Recognition of a DUF2249 domain by an antibody Fv

The site on this DUF2249 domain-containing protein from Pseudomonadota posed a problem of mixed chemistry. Its largely helical surface placed nonpolar side chains beside arginines and carboxylates, and covering the former risked stripping water from the latter. All structures and binding outcomes described here are computational predictions, and none was measured in the laboratory.

Target sequence: MNDLLDLRALPAPEPMERVLDALDSLADGARLRVLLAREPHPLYGILARTGYRWRSEWQDDGCLVTIARNA

Starting antibody: VH: QVQLVQSGAEVKKPGASVKVSCKASGYLFPVYMMNWMRQAPGQGLEWMGWIFHQLNMTTYADKFQGRVTFTLDTSISTAYMELSRLRSDDTAVYYCARDDFDMDSKDKKVIWGQGTLVTVSS VL: DVVMTQSPLSLPVTLGQPASISCRSSQSVLSDNGINFLHWYLQKPGQSPQLLIYEASNRASGVPDRFSGSGSGTDFTLKISRVEAEDVGVYYCMQDPNRRPTFGQGTKLEIK

Numbering is sequential along each chain. Antibody residues are marked HC (heavy chain) or LC (light chain), and unmarked residues belong to the target.

In the starting model, HC Phe52 in CDR-H2 lay against Leu20, Ile46 and Thr50. From CDR-H3, HC Asp99 formed a salt bridge with Arg49, and HC Met103 nestled among nonpolar residues including Pro15, Met16 and Leu36. The light chain covered His41, Tyr44, Ala48 and Trp54. Each variant was built on the current lead, initially this design, and compared with it.

HC Phe101Tyr + LC Asp96Gly left the ranking about the same. In CDR-H3, tyrosine rested on Met16 as phenylalanine had, suggesting room for a hydroxyl. In CDR-L3, glycine gave up a marginal contact with Arg49, while neighboring LC Pro97 reached Gly45. Neither substitution was kept.

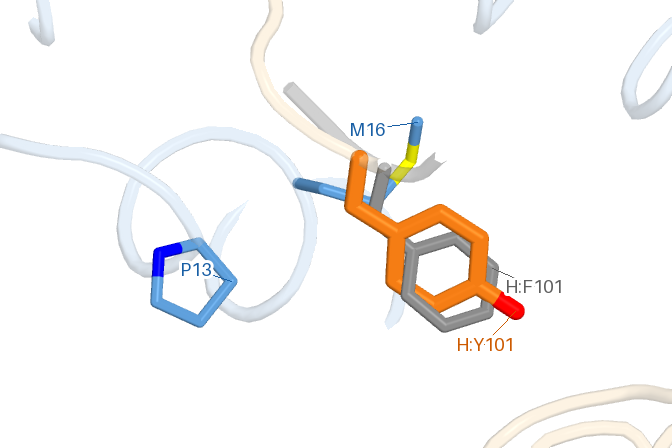
HC Phe101Tyr is shown near Pro13 and Met16, with the old side chain gray, the new one orange and target residues blue. Only one of the repeated predictions is pictured each time, with dashes for its possible hydrogen bonds; a bond that most other predictions lack is treated as absent in the text.

HC Ser105Thr made no appreciable difference to predicted binding and was set aside. Both side chains merely grazed Arg38 from CDR-H3, so the added methyl apparently found little to do.

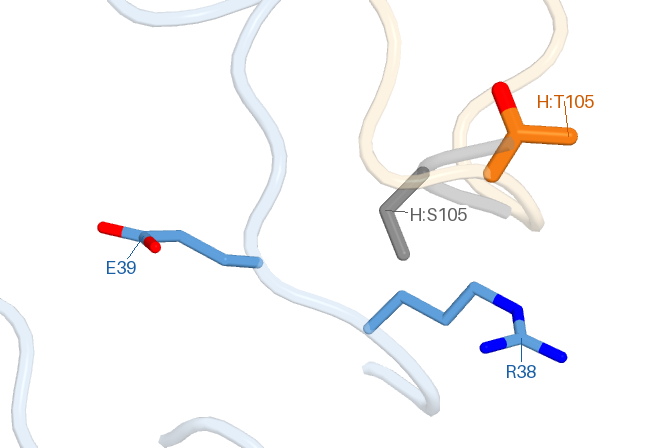
HC Ser105Thr is shown with target Arg38 and Glu39.

The calculation was indifferent to HC Asp107Phe. This CDR-H3 aspartate had brushed Pro42, and phenylalanine found no lasting partner. An aromatic ring generally contributes by being buried, which probably did not happen here. The current lead stood.

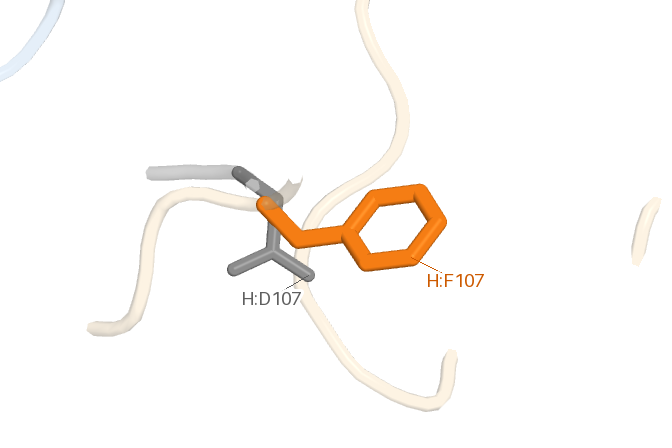
HC Asp107Phe is shown with no target residue close enough to draw.

HC Phe52Met + HC Leu55Thr ranked worse and was dropped. The original CDR-H2 pair had covered Leu20, Asp24, Ile46 and Thr50, but the variant could not be placed reliably on the target. A flexible chain and a smaller, polar one may have covered this patch less well, although their effects could not be separated.

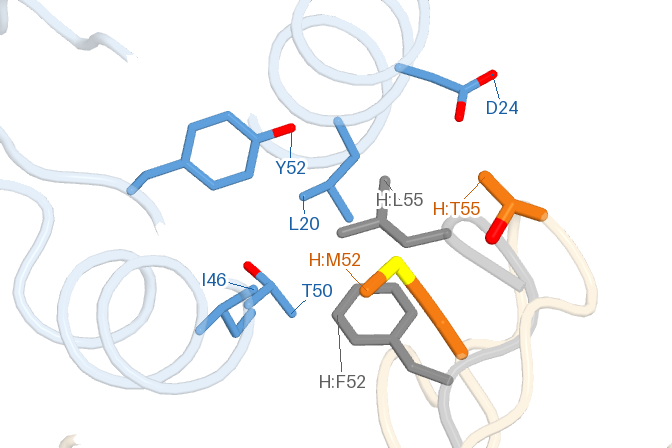
HC Phe52Met + HC Leu55Thr is shown with target Leu20, Asp24, Ile46 and Thr50.

HC Asp102Trp + HC Asp104Asn was predicted to impair binding severely. In the current lead, HC Asp102 lay against Ala12 and HC Asp104 made a backbone hydrogen bond to Arg38. The variant gave no dependable binding geometry and was discarded. Adding a bulky indole while removing two negative charges might have reshaped CDR-H3 or reduced its attraction to Arg38.

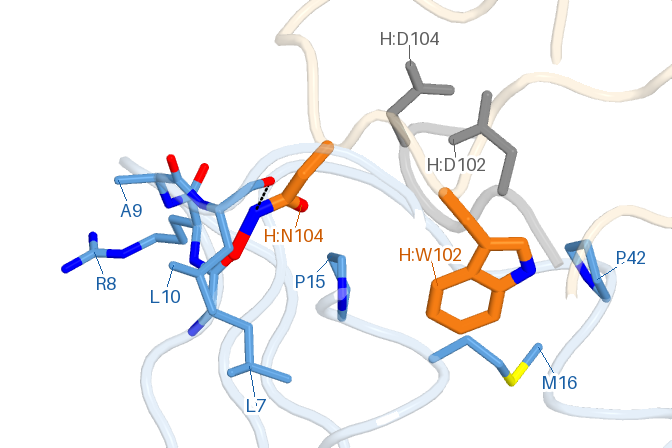
HC Asp102Trp + HC Asp104Asn is shown with target residues including Arg8, Pro15, Met16 and Pro42.

With HC Gln54His, the modelled interface improved. Glutamine in CDR-H2 had leaned on Leu20; histidine kept that contact and hydrogen-bonded to both the backbone and side chain of Asp21. Imidazole, which combines a flat face with polar nitrogens, plausibly suited this boundary between nonpolar and acidic surface. The variant became the current lead.

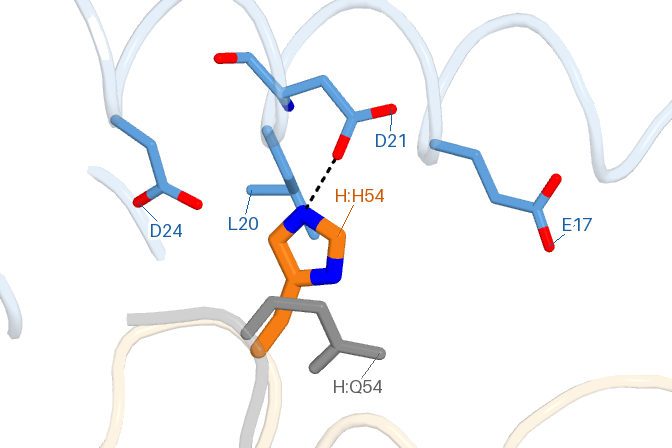
HC Gln54His is shown with target Glu17, Leu20, Asp21 and Asp24.

HC Phe52Met + LC Asn33Trp was expected to be a weaker binder. It removed both the ring over Leu20, Ile46 and Thr50 and the CDR-L1 amide that bonded to the backbone of Trp54. Either loss could have mattered, but the modelled complex was too uncertain to reveal new contacts. The pair was not retained.

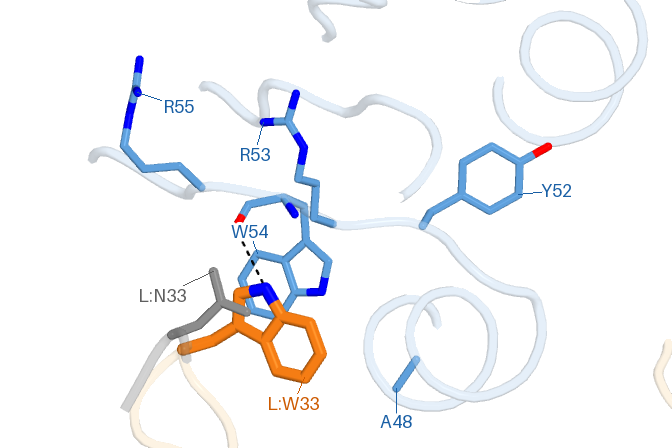
LC Asn33Trp is shown with target Ala48, Tyr52, Arg53, Trp54 and Arg55.

The calculation disfavored HC Phe52Tyr + HC Lys106Met, leaving the current lead in place. Tyrosine gained a hydrogen bond to Arg49 but left Leu20, and methionine settled against Arg38, which lysine had only skimmed. Meanwhile HC Met103 lost Pro15 and Pro42, and HC Asp104 lost a hydrogen bond to the Ala12 backbone. These losses may have outweighed the gains.

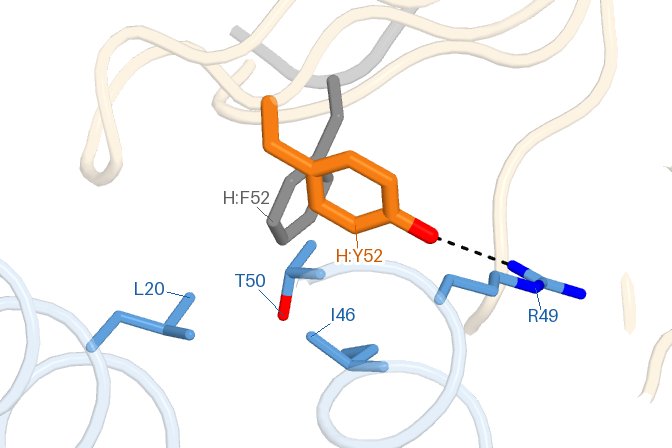
HC Phe52Tyr is shown with target Leu20, Ile46, Arg49 and Thr50.

With HC Tyr32Glu + LC Asn33Val, the modelled interface deteriorated. The CDR-H1 tyrosine had touched Leu20 and hydrogen-bonded to Glu17, whereas glutamate held no stable contact, perhaps repelled by Glu17. Valine stayed against Trp54, but its side chain could not reproduce the amide's bond to the backbone. Both substitutions were dropped.

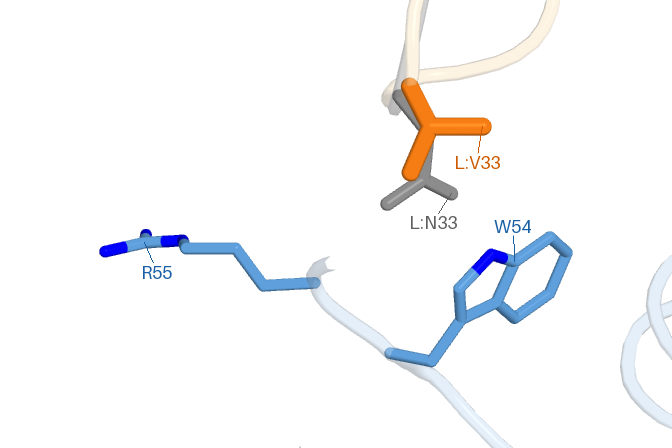
LC Asn33Val is shown with target Trp54 and Arg55.

HC Phe29Tyr + HC Ser105Ala ranked better and was carried forward. Tyrosine retained the contact with Pro13, while alanine gave up a faint one with Arg38. The wider change lay along CDR-H1, where HC Pro30, HC Val31 and HC Met33 met Pro13, Met16 and Arg49, respectively. Hydrogen bonds from HC Tyr32 to Glu17 and from HC Asn35 to Arg49 disappeared. Closer nonpolar packing may explain the result, though neither substitution was tested alone.

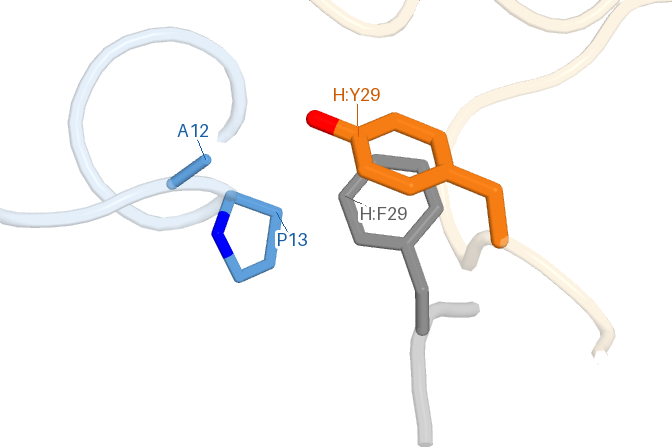
HC Phe29Tyr is shown with target Ala12 and Pro13.

HC Phe101Thr + LC Pro97Leu was predicted to impair binding and was not kept. The phenylalanine by now lay across Pro42 and Ile46, whereas threonine contacted Met16 instead. Leucine, like proline, scarcely reached Ala48. Lost aromatic cover over the helix seemed the likelier cause, although the pairing left this unproven.

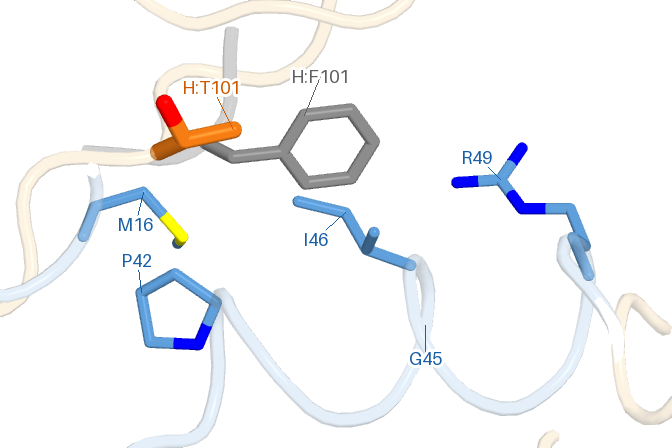
HC Phe101Thr is shown with target Met16, Pro42, Gly45, Ile46 and Arg49.

HC Val31Thr + HC Asp99Ile was disfavored by the calculation and set aside. Threonine preserved valine's contact with Met16 but lost Leu20. Isoleucine reduced the salt bridge with Arg49 to a glancing touch, probably leaving that positive charge less well compensated.

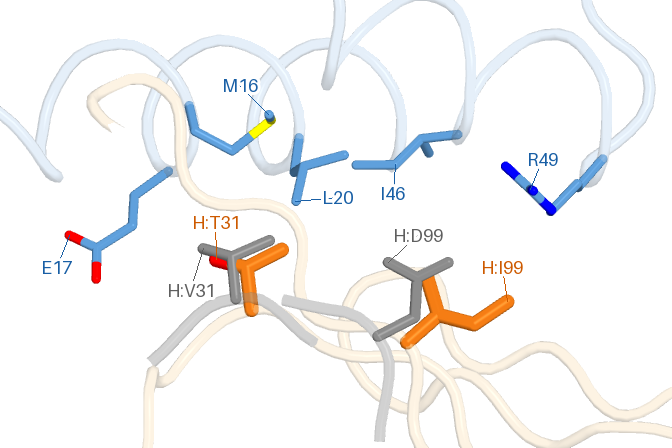
HC Val31Thr + HC Asp99Ile is shown with target Met16, Glu17, Leu20, Ile46 and Arg49.

HC Asp99Glu + LC Pro97Phe was expected to be a stronger binder and became the current lead. Glutamate maintained the Arg49 salt bridge with a longer side chain, and phenylalanine lightly brushed Ala48 and Trp54. Nearby, LC Ser31 met Trp54, and LC Asn33 exchanged its hydrogen bond to the Trp54 backbone for one to Tyr44. The benefit could have come from the acid's reach, the light-chain adjustment or both.

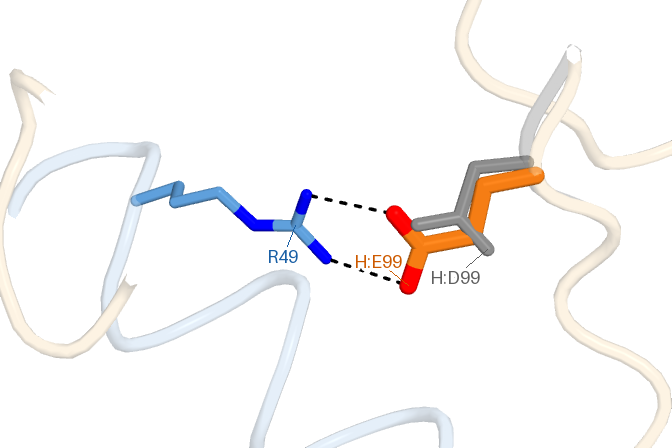
HC Asp99Glu is shown with target Arg49.

HC Phe52Leu + LC Arg99Lys ranked about level with the current lead and was not adopted. Leucine lost Ile46 and hardly reached Leu20, and its CDR-H2 neighbors shed contacts with Arg49 and Thr50. Lysine rested on Gly51, whereas arginine had skimmed Ala48 and Arg49, and HC His54 regained Asp21. These changes may have cancelled out, and the ring appeared dispensable in this setting.

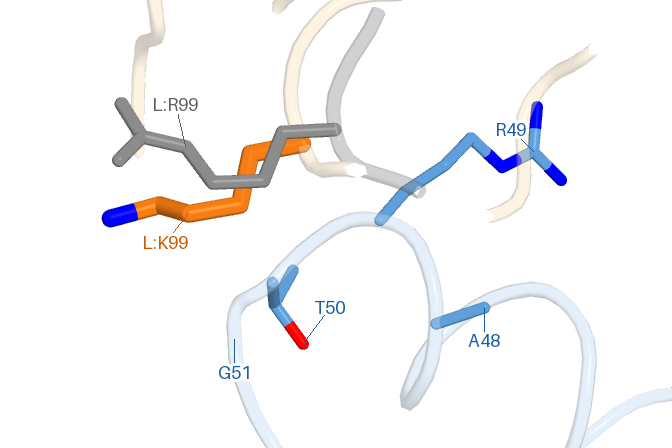
LC Arg99Lys is shown with target Ala48, Arg49, Thr50 and Gly51.

HC His53Ser + LC Ala60Leu was predicted to improve binding, and both substitutions were kept. Neither position, in CDR-H2 and CDR-L2 respectively, consistently touched the target before or after. HC His54 gained a hydrogen bond to Asp24, while HC Leu55 withdrew from Leu20, Asp24 and Thr50. The contacts did not clearly explain the gain, which may have arisen through loop conformation.

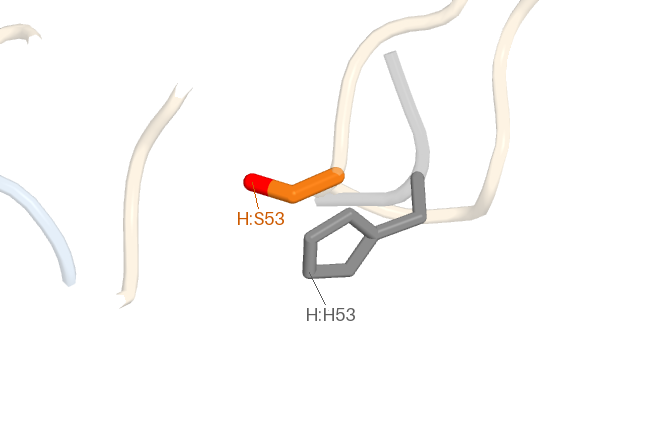
HC His53Ser is shown with no target residue near enough to draw.

This last variant was the best overall and ranked far better than the start, with a confidently predicted interface. It carried HC Phe29Tyr + HC His53Ser + HC Gln54His + HC Asp99Glu + HC Ser105Ala + LC Ala60Leu + LC Pro97Phe.

Final antibody: VH: QVQLVQSGAEVKKPGASVKVSCKASGYLYPVYMMNWMRQAPGQGLEWMGWIFSHLNMTTYADKFQGRVTFTLDTSISTAYMELSRLRSDDTAVYYCAREDFDMDAKDKKVIWGQGTLVTVSS VL: DVVMTQSPLSLPVTLGQPASISCRSSQSVLSDNGINFLHWYLQKPGQSPQLLIYEASNRLSGVPDRFSGSGSGTDFTLKISRVEAEDVGVYYCMQDFNRRPTFGQGTKLEIK

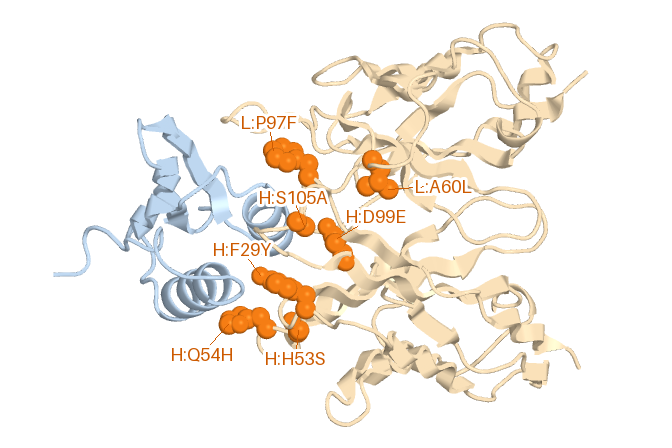
The final complex is shown with the target pale blue, the binder pale orange and side chains that differ from the start as orange spheres.

For this target, the predictions favored nonpolar cover interspersed with matched polar partners. HC Tyr29 and HC Pro30 covered Pro13, HC Phe52 and HC Phe101 spanned Leu20, Pro42 and Ile46, and flexible HC Met103 fitted among Pro15, Met16, Leu36 and Pro40. LC Ile35 and LC Phe37 extended this cover over Tyr44 and Trp54. The favored polar partners were an acid at HC 99 facing Arg49, a small hydrogen-bonding amide at LC 33 beside Trp54, and histidine at HC 54 near Asp21 and Asp24, the only gain traced to a single substitution. HC Asp104 also paired with Arg38, LC Asp96 with Arg49, and LC Glu55 with His41.

The warnings were less certain because all came from paired substitutions. The predictions argued against removing the acid at HC 99, the amide at LC 33 or the ring at HC 101, and against placing an acid near Glu17. At HC 52, variants with methionine or tyrosine were disfavored, although one with leucine was tolerated. Most strongly disfavored was exchanging the aspartates at HC 102 and HC 104 for a bulky aromatic and a neutral amide.